Mutating an antibody Fv against the SUMO-conjugating enzyme UBC9

The target was UBC9 from Ancylostoma, with this sequence: MAGIAAGRLAEERKAWRKDHPFGFIAKPVKNPDGTLNLFNWECAIPGKKDTIWEGGLYKIRMLFKDDFPSTPPKCKFEPPLFHPNVYPSGTVCLSLLDENKDWKPSITIKQLLIGIQDLLNNPNPDDPAQAEAYQIFCQNR

The starting Fv, numbered sequentially along each chain, was: VH: EVQLVQSGGDLVQPGGSLRLSCAVSGFTLSDYIMTWVRQAPGRGLEWVSLIISDVGSVYADSVKGRFTISRDNSKNTLYLQMNSLRVEDTAVYYCARIRSKTRSPKGLLYWGQGTLVTVSS VL: DIQMTQSPSALSASVGDRVTITCQASQDIDIYLNWYQQKPGKAPKLLIYDATNLQTGVPSRFSGGGSGTDFTFTISSLQPEDIATYYCHQSYIQYTTFGQGTKVELK

All structures and binding effects described here came from computation, and none was measured.

The first design carried heavy-chain R103G in CDR-H3, where the arginine had sat close to target K110. With R103G introduced, the predicted affinity of the binder for the target rose, and this design became the current lead. The glycine only grazed the target loop from D19 to F22, while neighboring heavy-chain S104 gained a hydrogen bond to target D19 and packed against H20. The benefit probably came from separating two positive charges, and perhaps from greater backbone freedom.

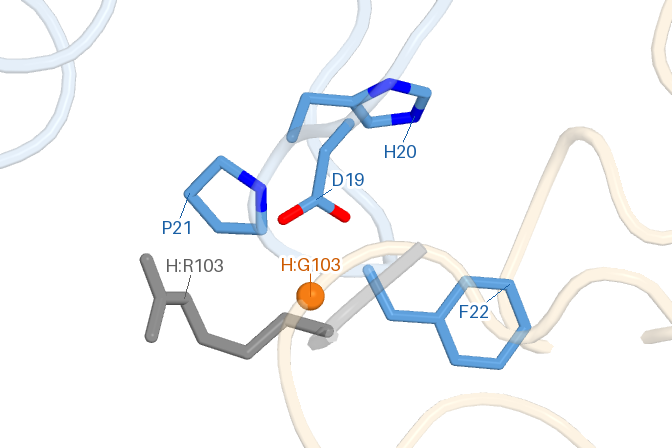
Heavy-chain R103G beside target D19, H20, P21 and F22, with the old side chain in gray, the new one in orange and target residues in blue. Dashes in these pictures mark polar contacts in a single prediction; some don't hold up in repeat predictions, and the text doesn't count them.

The next design combined light-chain Y32K in CDR-L1 and T96N in CDR-L3. The tyrosine had packed against target H20, and the threonine against target F22. Our calculations indicated that the pair strongly disfavored complex formation. No reliable binding arrangement emerged, so new contacts could not be assigned. Either mutation could have disturbed the packing around these target rings.

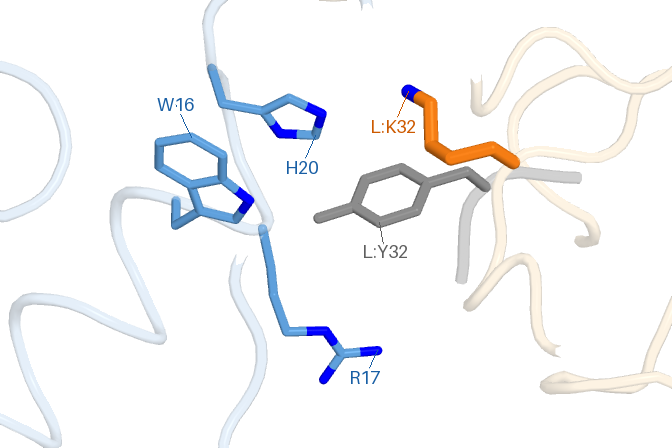
Light-chain Y32K with target W16, R17 and H20.

Heavy-chain S104A removed the hydroxyl from a serine that hydrogen-bonded to target D19 and H20 and packed against H20. Here the mutation kept predicted binding steady, and the lead was retained. Alanine lost the side-chain bond to D19 but preserved the backbone bonds and the packing, suggesting that the hydroxyl was dispensable.

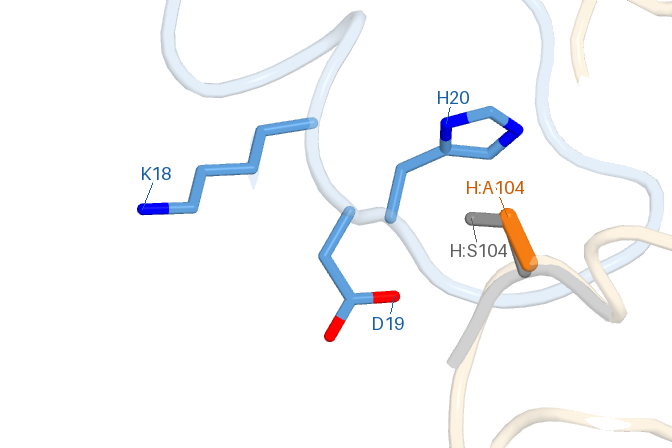
Heavy-chain S104A with target K18, D19 and H20.

Heavy-chain G103R restored the arginine at the edge of the target's D19–F22 loop, while light-chain Y32L replaced the ring lying against target H20. In the model, this mutant looked like a large step backward and had no dependable placement on the target. Charge repulsion may have returned, but the starting Fv had formed an interface despite that arginine, so loss of the aromatic ring probably contributed too.

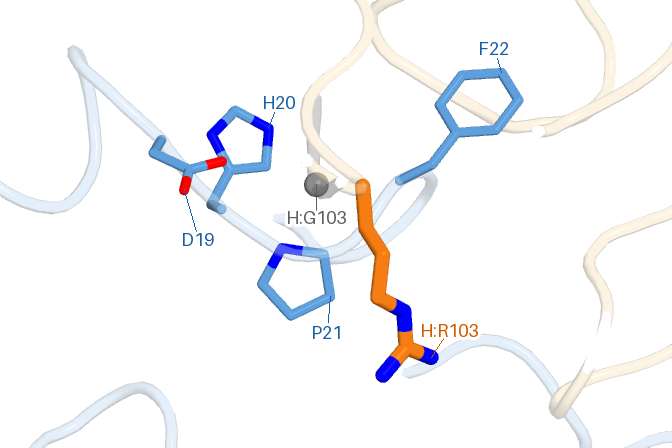
Heavy-chain G103R with target D19, H20, P21 and F22.

Heavy-chain S57R in CDR-H2 was paired with light-chain D50N in CDR-L2. The original residues had only brushed target K49 and R17, respectively. With these mutations introduced, predicted affinity fell sharply. Both replacements remained peripheral, and small rearrangements in CDR-H3 did little to explain the drop. Electrostatics offered a plausible reason, since the binder had gained a positive charge near a lysine and lost a negative one near an arginine.

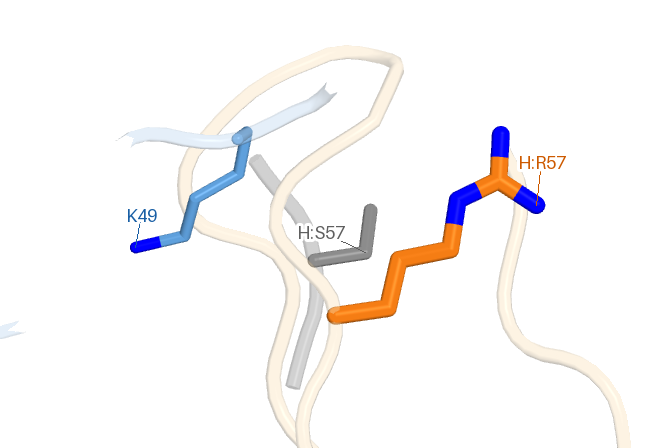
Heavy-chain S57R with target K49.

Heavy-chain P105M exchanged a CDR-H3 proline that packed against target F22. Our calculations indicated that it was roughly neutral toward complex formation, and it was not kept. Methionine packed against the same ring. CDR-H2 picked up contacts with target F22, P46 and K49, while light-chain Q94 lost its hydrogen bond to the F22 backbone. Either nonpolar side chain apparently served here.

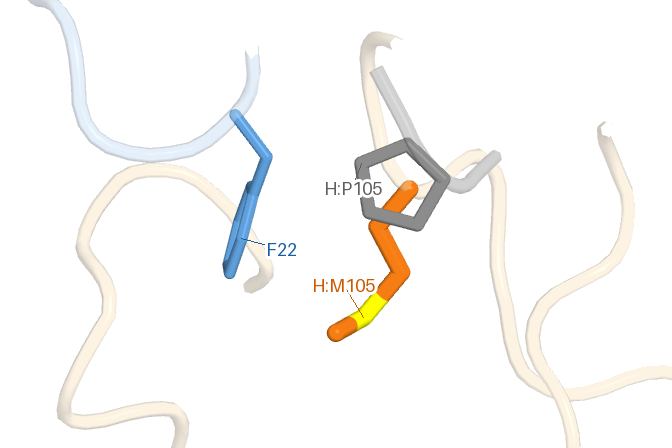
Heavy-chain P105M with target F22.

Light-chain I93T and T96D came next, both in CDR-L3. The isoleucine had lightly touched target F22, I25 and L57, and the threonine had packed against F22. Here the pair greatly lowered predicted binding. T93 merely brushed target I25, D96 made no lasting contact, and light-chain Q94 lost its hold on target F22 and G23. New contacts elsewhere did not compensate. Added polarity probably suited this hydrophobic patch poorly.

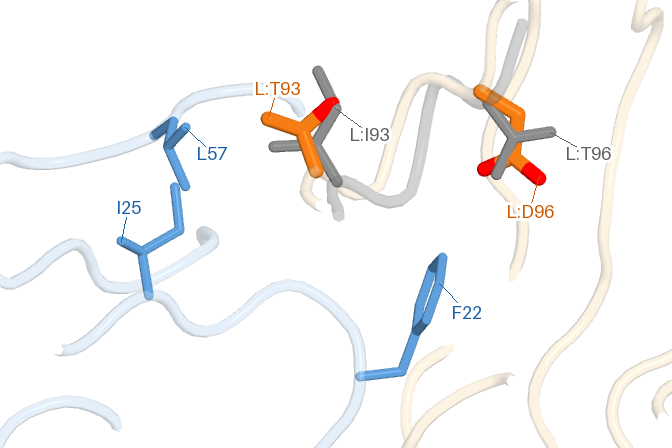
Light-chain I93T and T96D with target F22, I25 and L57.

Another design joined heavy-chain S57L, at the fringe near target K49, with light-chain D30N, at a CDR-L1 position that formed a salt bridge with target R17. Computationally, this mutant looked like a major setback, and its position on the target was uncertain. Asparagine resembles aspartate in shape but cannot form a salt bridge, which made lost charge a reasonable suspect, although the leucine could also have been responsible.

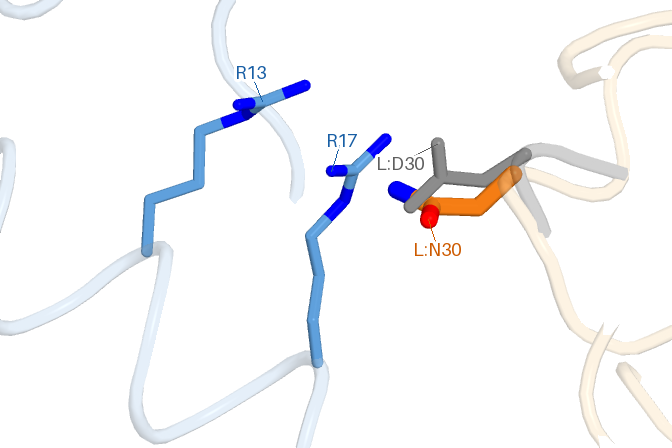
Light-chain D30N with target R13 and R17, shown with the variant superimposed on the lead's pose.

Light-chain D30E lengthened the acid that paired with target R17, and light-chain T96Y enlarged the residue against target F22. With both introduced, predicted affinity fell. The binder shifted: E30 paired with target R13 instead and packed against K27, Y96 found no stable partner, and heavy-chain S104 lost its hydrogen bonds to target D19 and H20. Preserving the charge was not enough in this combination, perhaps because one or both larger side chains displaced the Fv.

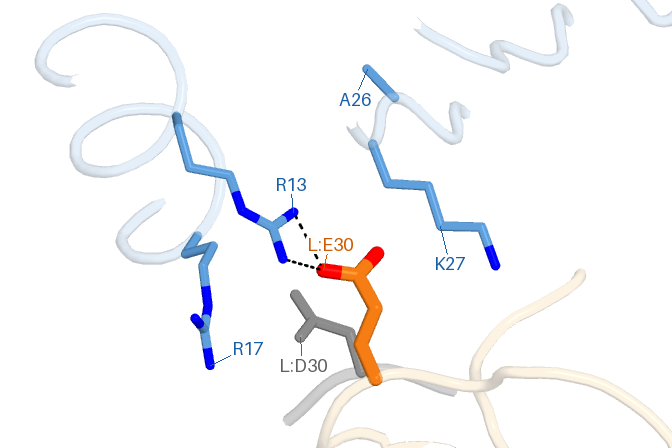
Light-chain D30E with target R13, R17, A26 and K27.

Light-chain Y32F removed the hydroxyl from the ring against target H20, and light-chain I93M altered the loose contact with target F22, I25 and L57. Our calculations indicated that the pair was about neutral toward complex formation, so the lead stood. F32 packed against both target H20 and R17, while M93 remained marginal. Alongside the lysine and leucine variants, this suggested that the ring at position 32 mattered more than its hydroxyl.

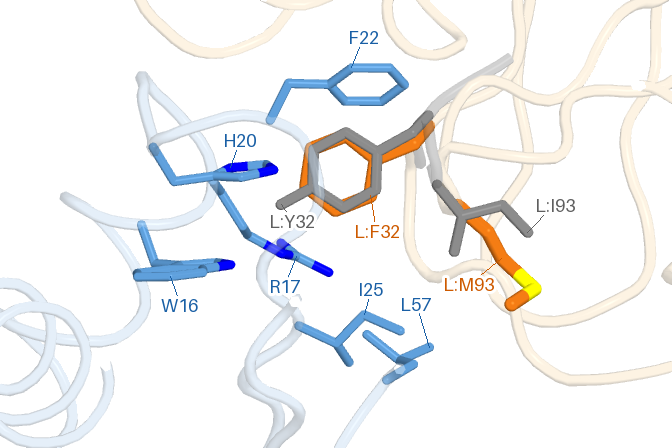
Light-chain Y32F and I93M with target W16, R17, H20, F22, I25 and L57.

Light-chain D30Y replaced the salt-bridge partner of target R17, and light-chain I93V shortened the side chain near target I25 and L57. Here the mutations lowered predicted binding severely, leaving no trustworthy model of the complex. Exchanging an acid for a bulky neutral ring seemed the likelier cause, but the milder valine substitution was not tested alone.

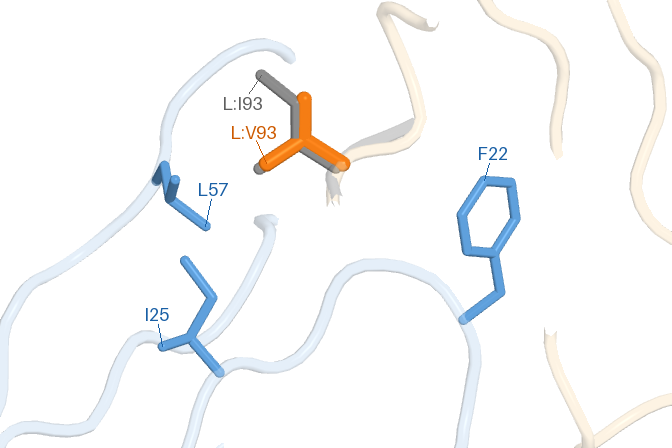
Light-chain I93V with target F22, I25 and L57, shown with the variant superimposed on the lead's pose.

Heavy-chain S104F enlarged the serine bonded to target D19 and H20, while light-chain I31A trimmed an isoleucine that packed against target R17. By prediction, this mutant looked like a substantial step backward, and no convincing complex was found. Phenylalanine may have crowded a site where serine and alanine both fitted, or the shorter residue at position 31 may have left the arginine unsupported.

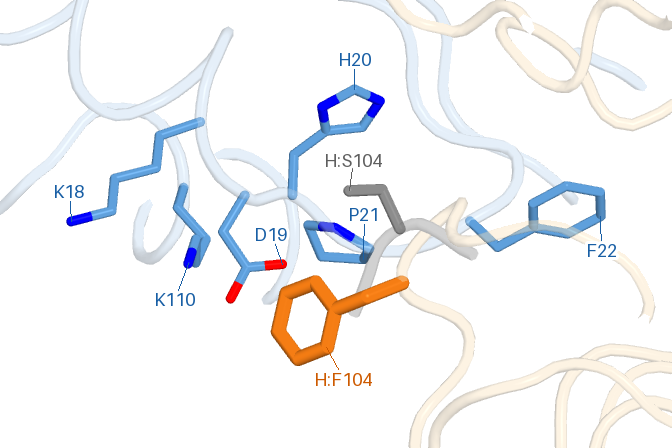
Heavy-chain S104F with target K18, D19, H20, P21, F22 and K110.

Light-chain I93Y was tested alone, at the position loosely touching target F22, I25 and L57. With it introduced, predicted affinity held steady, and the lead was unchanged. Tyrosine packed against I25 and L57 on the target's strands, so there was apparently room for a ring, although closer contact brought no clear benefit.

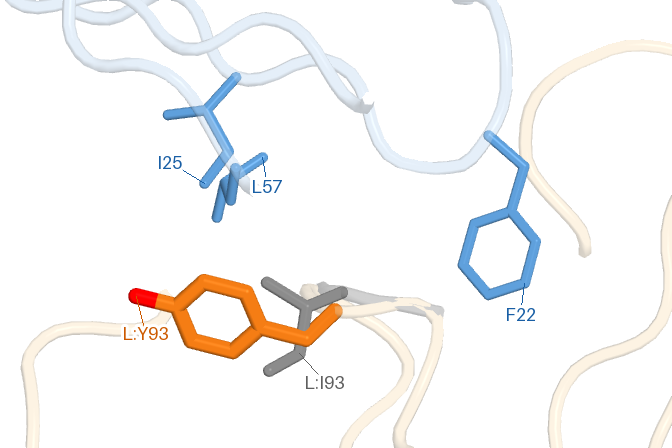
Light-chain I93Y with target F22, I25 and L57.

Heavy-chain I33L changed a CDR-H1 residue packed against target F22, and heavy-chain G103S added a side chain beside the target's D19–F22 loop. Our calculations indicated that the pair disfavored complex formation. L33 still packed against F22. S103 formed a backbone hydrogen bond to target D19, but heavy-chain S104 lost its bonds to that residue, and light-chain Q94 lost its bond to target F22. Serine may have reshaped CDR-H3, though an effect of leucine could not be excluded.

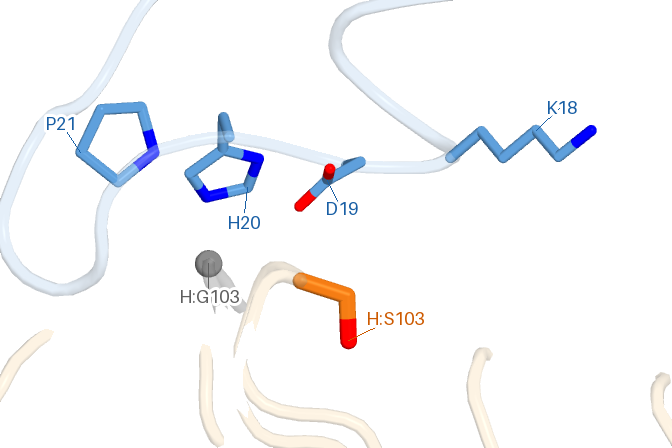
Heavy-chain G103S with target K18, D19, H20 and P21.

Heavy-chain V55I altered a CDR-H2 residue that skimmed target K49, and light-chain Y92E replaced a CDR-L3 tyrosine packed against target I25. Here the pair raised predicted binding, and the design became the current lead. E92 kept the I25 packing and formed a salt bridge with target K27, while light-chain D30 gained one with target R13. Because I55 stayed peripheral, better charge pairing was the likely explanation, although the mutations were not separated.

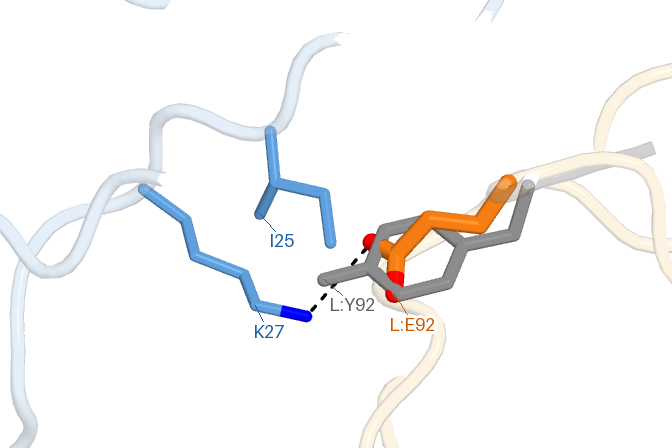
Light-chain Y92E with target I25 and K27.

Heavy-chain K106R replaced a CDR-H3 lysine hydrogen-bonded to the backbone of target K18, and light-chain E92Y reverted the glutamate paired with target K27. In the calculations, this mutant looked much weaker than the current lead. Y92 still packed against target I25 but offered K27 a hydrogen bond in place of the salt bridge. R106 had no steady contact, and heavy-chain L50 and S104 lost packing against target F22 and H20, respectively. Both mutations plausibly contributed.

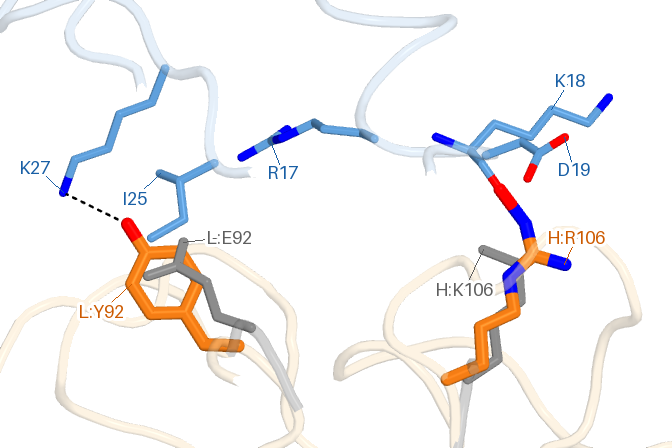
Light-chain E92Y and heavy-chain K106R with target R17, K18, D19, I25 and K27.

Heavy-chain I33V shortened a residue packed against target F22, and heavy-chain I52D put an acid where a CDR-H2 isoleucine had only grazed that ring. With these introduced, predicted affinity rose, and the design became the current lead. Both new residues packed against F22. Heavy-chain I55 now packed against target F22 and P46, and heavy-chain D54 made a backbone hydrogen bond with target K49, although light-chain Q94 lost its F22 contacts. Smaller side chains may have let CDR-H2 settle closer, but the contacts did not explain why a charge was accepted there.

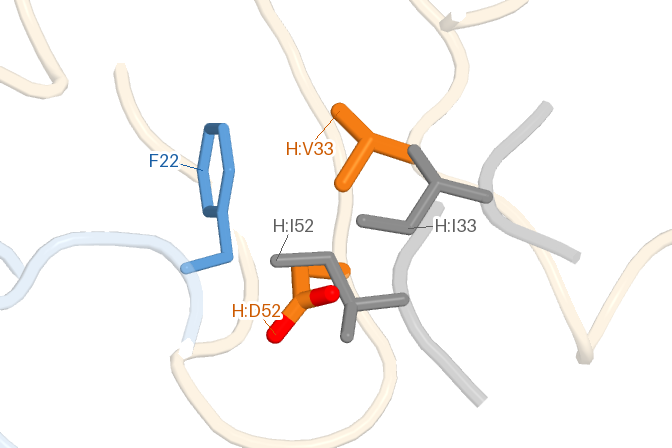
Heavy-chain I33V and I52D with target F22.

This last design was the best overall, with a confidently modelled interface and far better predicted binding than the starting Fv. It carried heavy-chain I33V, I52D, V55I and R103G together with light-chain Y92E.

Its sequence was: VH: EVQLVQSGGDLVQPGGSLRLSCAVSGFTLSDYVMTWVRQAPGRGLEWVSLIDSDIGSVYADSVKGRFTISRDNSKNTLYLQMNSLRVEDTAVYYCARIRSKTGSPKGLLYWGQGTLVTVSS VL: DIQMTQSPSALSASVGDRVTITCQASQDIDIYLNWYQQKPGKAPKLLIYDATNLQTGVPSRFSGGGSGTDFTFTISSLQPEDIATYYCHQSEIQYTTFGQGTKVELK

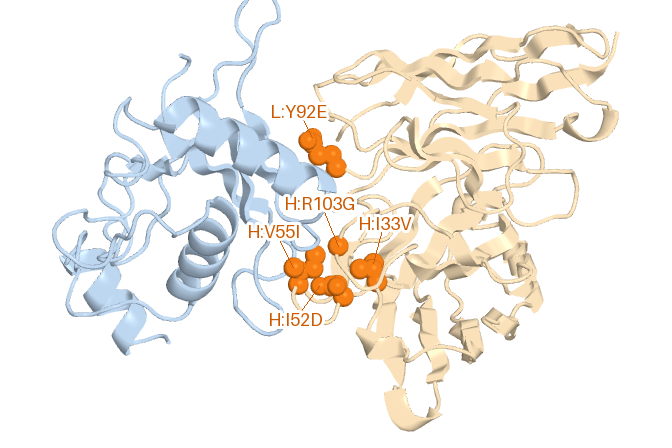
The whole final complex, with the target in pale blue, the binder in pale orange and side chains that differ from the start as orange spheres.

Overall, the predictions favored a binder that enclosed target F22 with compact, mostly nonpolar side chains, supplied by heavy-chain V33, L50, D52, I55 and I98. They also favored acids at light-chain positions 28, 30 and 92, facing target R13, R17, K27 and K30. An aromatic ring at light-chain position 32 suited target H20, light-chain I31 supported target R17, and position 93 accepted isoleucine, methionine or tyrosine near target I25 and L57. Beside target D19, which heavy-chain T102 hydrogen-bonded, the preferred residues were glycine at heavy-chain position 103 and serine or alanine at 104.

The predictions argued against positive charge near target K110 or K49, removal of acids facing the basic patch, bulk at heavy-chain position 104, and replacement of light-chain D30, light-chain T96 or heavy-chain S57. Most of these cautions came from paired mutations, so they were less certain for any single residue.